# Fitting a helical minibinder to an RNase H domain

The site on this RNase H type-1 domain-containing protein poses a problem of mixed chemistry. Acidic and basic side chains lie close together, flanked by a glycine-rich stretch and a tryptophan-bearing loop, so a charge that suits one neighbor may repel the next. All structures and binding effects described here were computed, not measured.

Target sequence: MKLSIHTDGGSRGNPGISGGGVVVENQLAEVIFEKAIYFGEKTNNEAEYLALINALTWLKDFSDNNKLEQVDFYLDSKLVVEQMQKNWKIKEPRLRELAQQGWEIINSLPYSVFFHHVLRHKNTQADLLANQAMDSQGL

Starting binder, 64 residues with two helices: DLERIYDLFQLARGAHRTAKARYIRANGGNADPETLKIFYRIEDVFDDIINTLEELRQEEDEEQ

A model of the two together, with the target as the first chain:
Amino acid sequence: MKLSIHTDGGSRGNPGISGGGVVVENQLAEVIFEKAIYFGEKTNNEAEYLALINALTWLKDFSDNNKLEQVDFYLDSKLVVEQMQKNWKIKEPRLRELAQQGWEIINSLPYSVFFHHVLRHKNTQADLLANQAMDSQGL
Amino acid sequence: DLERIYDLFQLARGAHRTAKARYIRANGGNADPETLKIFYRIEDVFDDIINTLEELRQEEDEEQ
Repeated sequence: MKLSIHTDGGSRGNPGISGGGVVVENQLAEVIFEKAIYFGEKTNNEAEYLALINALTWLKDFSDNNKLEQVDFYLDSKLVVEQMQKNWKIKEPRLRELAQQGWEIINSLPYSVFFHHVLRHKNTQADLLANQAMDSQGL
Repeated sequence: DLERIYDLFQLARGAHRTAKARYIRANGGNADPETLKIFYRIEDVFDDIINTLEELRQEEDEEQ
């Protein structure tokens, strides 16, 4: 089985009210999981990482009952993609801690995980969920 | 300085994303596709600006 996972994070300040979205699709492009997550007060980059960590945590739990061959992650944050691929240094301690959590989860998985940077209009459902999470804090 | 410019554009992009989300909510998921294209085109500009600033910040880190 192969999965495509879209994540997005955002903040209404830097830091500010923040949230994320996770959308998981199977090979038929059917949504099998989606979640809007409120993160509290975070920077935009922290929110992007937290959305990814939530997706990886779900993926690890999902792997217990499902045999996966490959998972492709799609993010509209170039910074997170480049840092997770170890192409860019991570100078910020809080972002480094989140990246390490992500790598620990990935290293525990018996299959390949890949990261792809996409334009935000190719990431619309995750973007919508992130904004819903931030709006629901006011609701 | 570079960090202040970065912070300002992060705030501006966030404000734009909020406006888009509220437009979509106000139309009950029946938002006009042409209007959504405008929102996303403007977001692409913000994302490009942010990516450029992140590359410049990465270059400063490498100059240490």

Each mutant was compared with the reference, the best design up to that point. All substitutions were in the binder.

## 1. Q10S/Y40V

Put simply, Q10S/Y40V was predicted to make the binder stick less tightly. On helix 1, S10 hydrogen-bonded to target N14, where glutamine had only rested. On helix 2, Y40 had lain against target H121 and T124, but the shorter valine reached only H121. Binder R17 also lost its salt bridge to target D8. The starting design remained the reference.

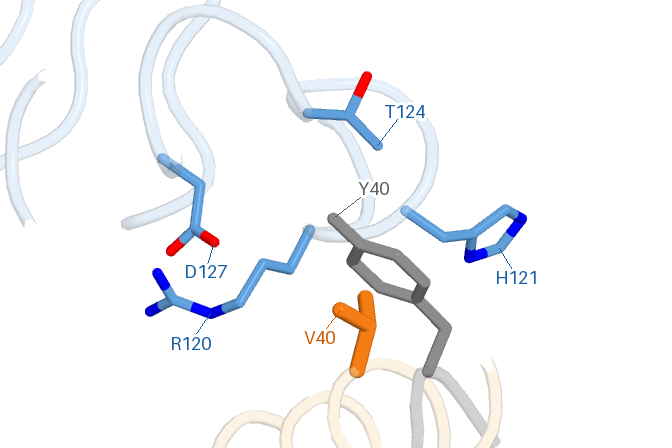
Y40V beside target R120, H121, T124 and D127, with the old side chain gray, the new one orange and target residues blue. Dashes in these pictures mark polar contacts in a single prediction; only those that persist from model to model count as bonds in the text.

## 2. A21V/E54H/R57K

The modeled complex suggested that A21V/E54H/R57K loosened binding. Valine kept alanine's contact with target N131, and K57 gave up only a glancing touch on target E92. On helix 2, E54 had met target L79 and W88, whereas histidine met only W88. That loss may have contributed, and the mutant was dropped.

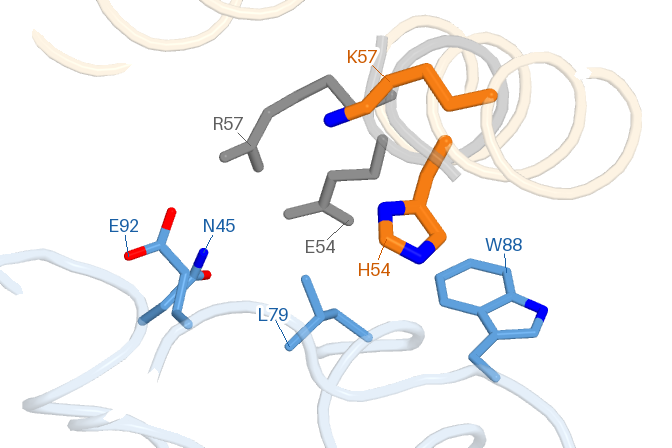
E54H and R57K with target N45, L79, W88 and E92.

## 3. E43Y/D47W

With E43Y/D47W, predicted affinity fell sharply. Both helix 2 carboxylates had faced target R120, with E43 against it and D47 in a salt bridge. The mutant could not be placed reliably, so its contacts were unknown. Bulky, neutral rings plausibly suited the arginine poorly, and neither was kept.

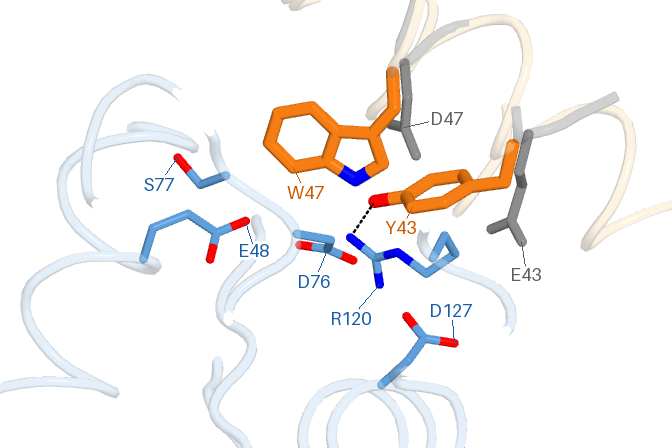
D47W and E43Y with target D76, R120 and D127.

## 4. Q10Y/R17Q

The computed effect of Q10Y/R17Q was much weaker engagement, with no dependable binding geometry. Binder Q10 had touched target N14, while R17 had bridged target D8 and D127 and hydrogen-bonded to the G9 backbone. Neutral glutamine cannot form salt bridges, a likely cost, though the tyrosine may also have hurt. The reference stood.

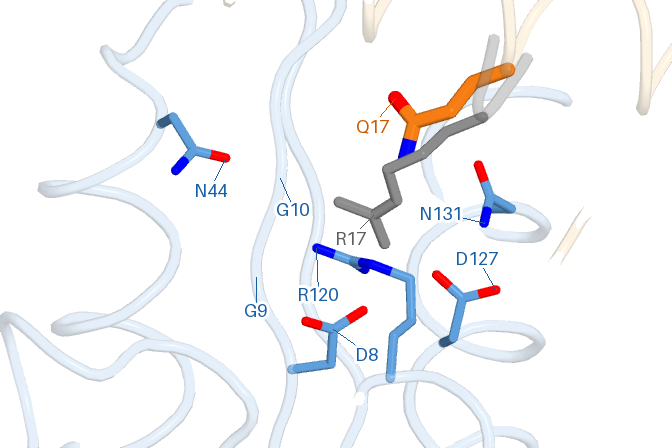
R17Q with target D8, G9, R120 and D127.

## 5. K20I/Y40L

For K20I/Y40L, the predicted verdict was worse binding. On helix 1, K20 had formed a salt bridge with target D127, and on helix 2, Y40 had covered target H121 and T124. Neither aliphatic replacement held a lasting contact, so added hydrophobicity apparently bought nothing here. Both were discarded.

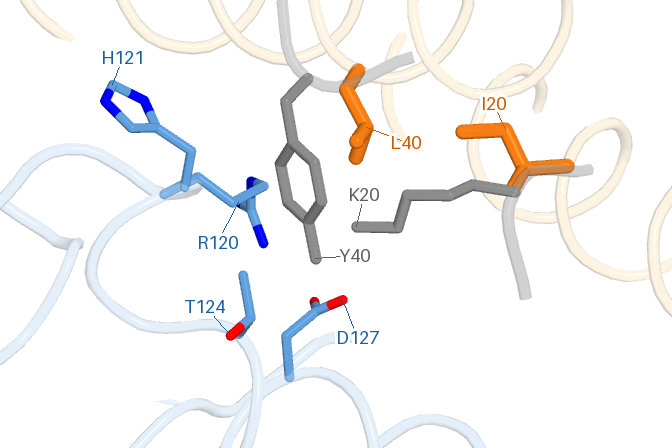
Y40L and K20I with target H121, T124 and D127.

## 6. G14S/A21G

G14S/A21G was predicted to make the binder hold more tightly. On helix 1, G14 had only grazed target S11, but serine hydrogen-bonded to the backbone of target S11 and G13. A small hydroxyl suits such exposed backbone and may have outweighed the reduced contact of G21 with target N131. Binder Y40 also gained a hydrogen bond to target D127. This mutant became the reference.

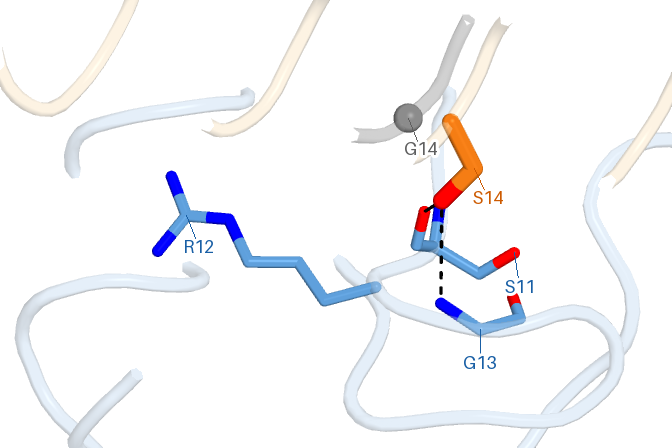
G14S with target S11, R12 and G13.

## 7. T18G/N51S

The model suggested that T18G/N51S tightened binding. Glycine gave up most of threonine's contact with target R12, while S51, like the asparagine before it, lay against target K78. Binder Q10 and S14 gained hydrogen bonds to target N44, although S14 lost its bond to target G13. Smaller side chains perhaps let helix 1 settle differently. Both substitutions were carried forward.

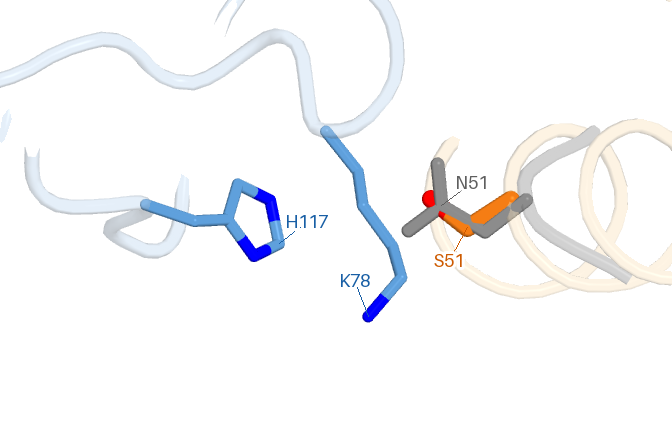
N51S with target K78 and H117.

## 8. Q10I/E54D

Under Q10I/E54D, expected affinity dropped steeply. Isoleucine touched target N14 and N44 but could not replace the hydrogen bond from Q10 to N44, and binder S14 lost its bond to N44 too. D54 retained glutamate's contacts with target L79 and W88. The lost polar bonds offered the likelier explanation, and the reference was unchanged.

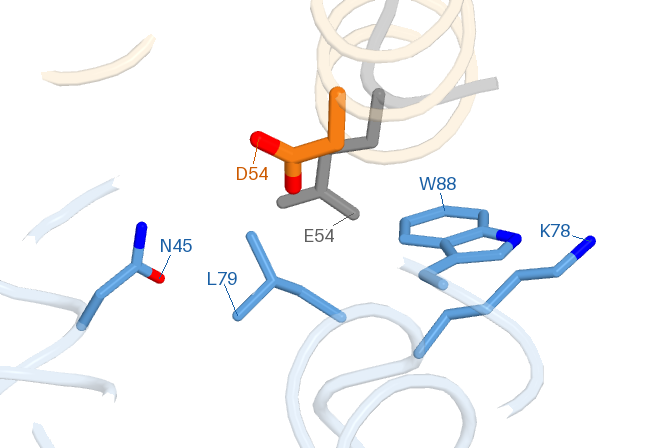
E54D with target N45, K78, L79 and W88.

## 9. Q10Y/R17K

Q10Y/R17K greatly reduced predicted engagement and gave no trustworthy complex. Lysine preserved the charge but lacked the broad guanidinium with which R17 had engaged target D8, D127 and the G9 backbone. Tyrosine meanwhile replaced the amide that had bonded to target N44. Because both R17 mutants carried Q10Y, neither isolated the arginine's role. The pair was rejected.

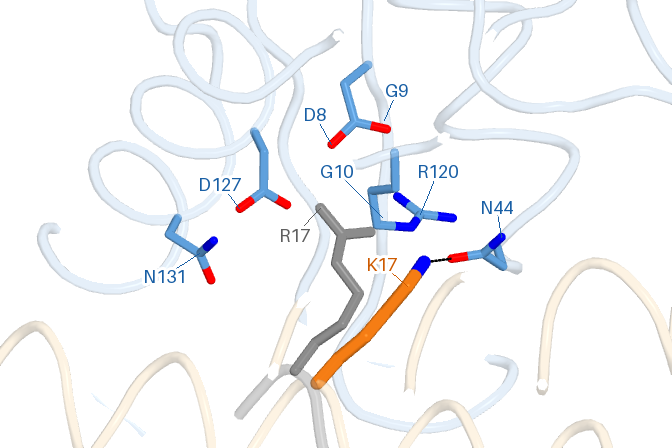
R17K with target D8, G9, N44 and D127.

## 10. Y40S/Q58N

The computed verdict on Y40S/Q58N was weaker binding. Y40 had spanned target R120, H121, T124 and D127, hydrogen-bonding to the last. Serine offered a hydroxyl without the reach and held none of them, and binder K20 lost its bridge to target D127. N58 preserved glutamine's contact with target W88, so suspicion fell on the missing ring. The reference stayed.

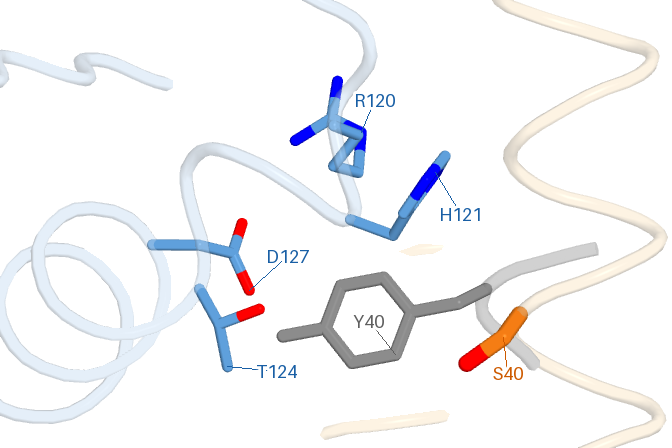
Y40S with target R120, H121, T124 and D127.

## 11. E3D/D7Q/R57K

In short, E3D/D7Q/R57K was predicted to strengthen the binder's grip. Positions 3 and 57 made no stable target contact before or after. Early in helix 1, D7 had made none either, but glutamine hydrogen-bonded to both the side chain and backbone of target N14. Its longer, neutral amide was the plausible source of the gain. All three substitutions entered the reference.

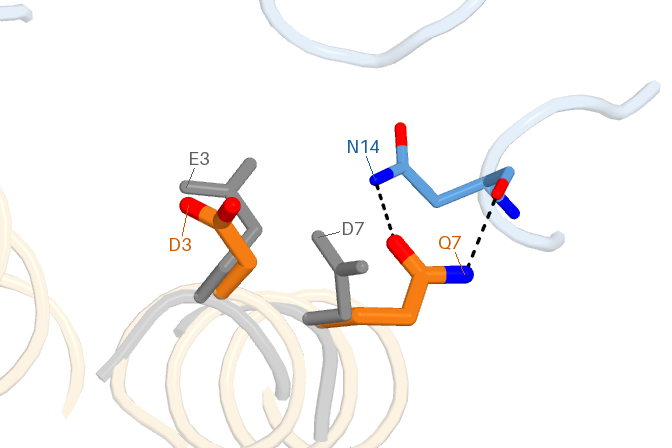
D7Q and E3D with target N14.

## 12. A19L/K20F/E63A

The modeled complex indicated that A19L/K20F/E63A loosened binding greatly. Positions 19 and 63 had no persistent target contact in either form. F20 lost lysine's salt bridge to target D127 and found no other partner, while binder R17 and Y40 slipped off target R120. None of the substitutions was retained.

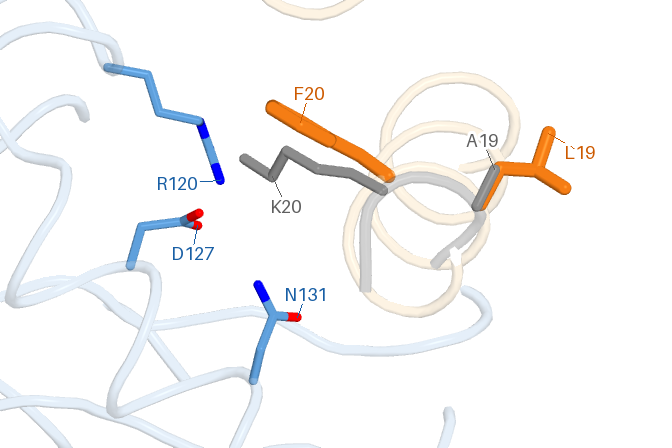
K20F and A19L with target R120, D127 and N131.

## 13. G18S/K20Y/S51D

Given G18S/K20Y/S51D, affinity was expected to decrease markedly. S18 regained contact with target R12, and D51 lay against target K78 as serine had, without a salt bridge. Y20 traded the bridge to target D127 for contact with N131, and binder R17 lost its bridge to target D8. The new contacts apparently did not repay the lost charge pairs, and the reference held.

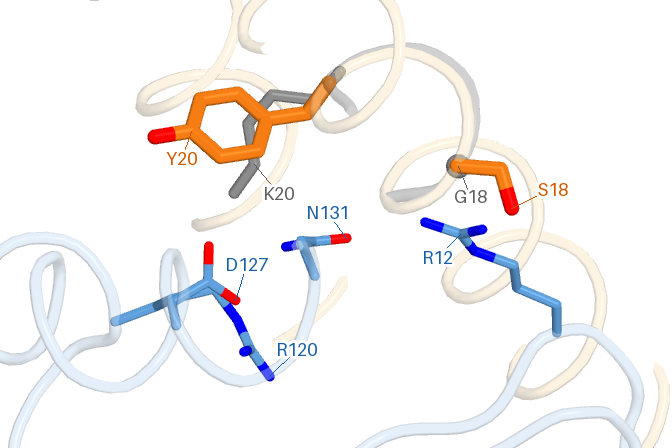
K20Y and G18S with target R12, D127 and N131.

## 14. L11N/K20F

The predicted effect of L11N/K20F was far poorer engagement. On helix 1, leucine had nestled against target G13 and N14, whereas asparagine merely brushed N14, and binder Q7 lost a hydrogen bond there. F20 only skimmed target D127, with no salt bridge. Either change could have contributed, and both were set aside.

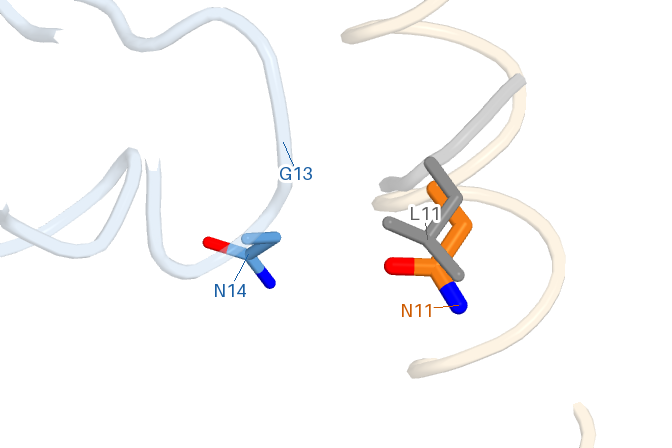
L11N with target G13 and N14.

## 15. L8A/K20F

For L8A/K20F, the modeled verdict was much worse binding. Neither leucine nor alanine at binder position 8 held the target. F20 again gave up the bridge to target D127, and binder Y40 lost its hold on that aspartate as well. The reference was kept.

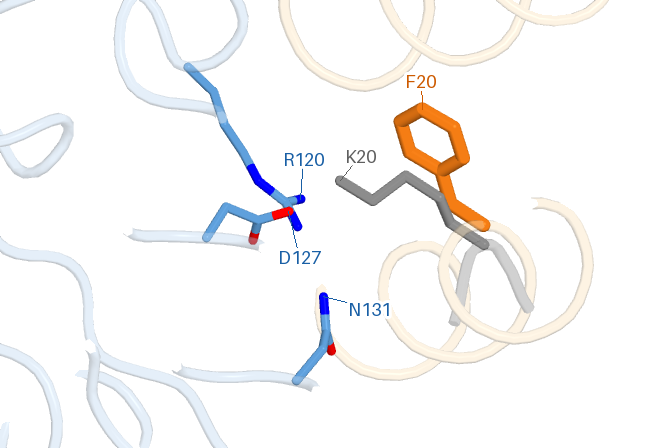
K20F with target R120, D127 and N131.

## 16. K20F/K37A

Plainly put, K20F/K37A was predicted to bind far less tightly and was not adopted. Position 37, on helix 2, had no regular target partner before or after. The bridge from position 20 to target D127 vanished, along with the hydrogen bond from binder Y40. Although never replaced alone, K20 was lost alongside varied companions, always with a predicted penalty, which suggested that its charge mattered.

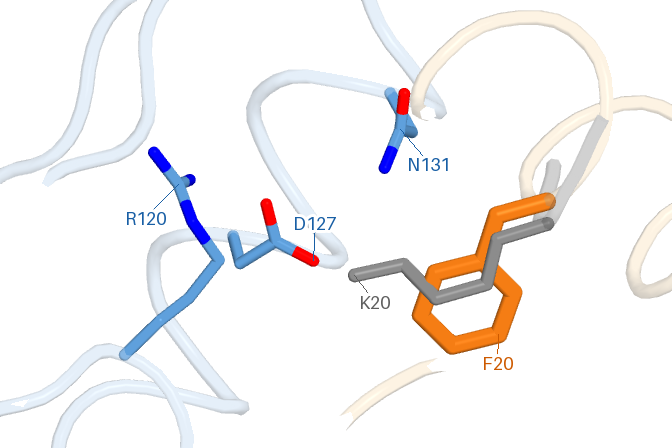
K20F near target R120, D127 and N131.

## 17. S14G/E43K

The model suggested that S14G/E43K weakened binding substantially. Glycine surrendered serine's hydrogen bonds to target N44 and the S11 backbone. E43 had paired with target R120 despite lying near D127; lysine instead bridged target D76 and touched D127. That new pair apparently could not offset the losses, and the mutant was dropped.

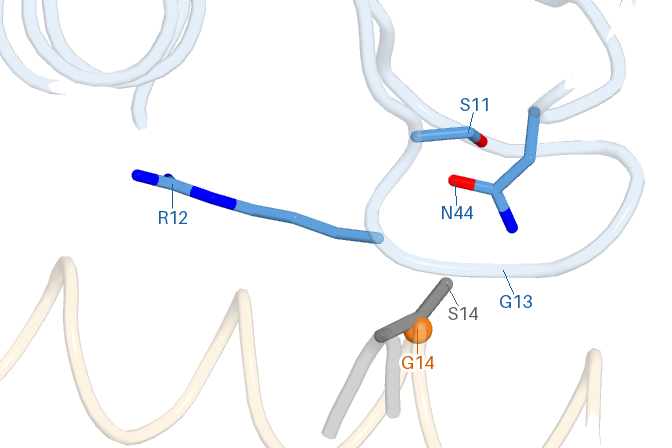
S14G with target S11, R12, G13 and N44.

## What this target wants

The best design was mutant 11, which carried E3D/D7Q/G14S/T18G/A21G/N51S/R57K. It was predicted to bind far better than the start, with a confidently modeled interface.

Final sequence: DLDRIYQLFQLARSAHRGAKGRYIRANGGNADPETLKIFYRIEDVFDDIISTLEELKQEEDEEQ

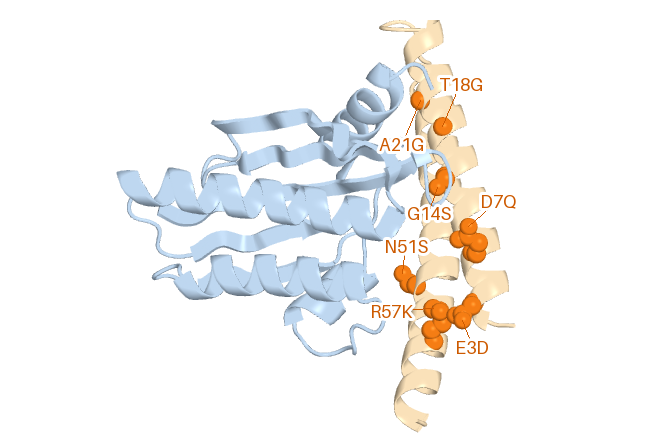
The whole final complex, with the target pale blue, the binder pale orange and side chains that differ from the start as orange spheres.

Substitutions always came in groups, so each preference remains an inference. On binder helix 1, the predictions favor arginine at 17 for target D8 and D127, and lysine at 20 for D127. They favor hydrogen-bonding side chains, Q7, Q10 and S14, toward target S11, N14 and N44, with L11 against the target's glycine-containing loop. Glycine was accommodated at binder positions 18 and 21.

On helix 2, they favor tyrosine at 40, reaching across target R120, H121, T124 and D127, and carboxylates at 43 and 47 for R120. Binder S51 met target K78, and E54 spanned target L79 and W88.

The predictions argue against aromatic or aliphatic replacements for the binder's salt-bridging residues, smaller side chains at 40, and removal of the hydrogen-bonding groups at 10 and 14.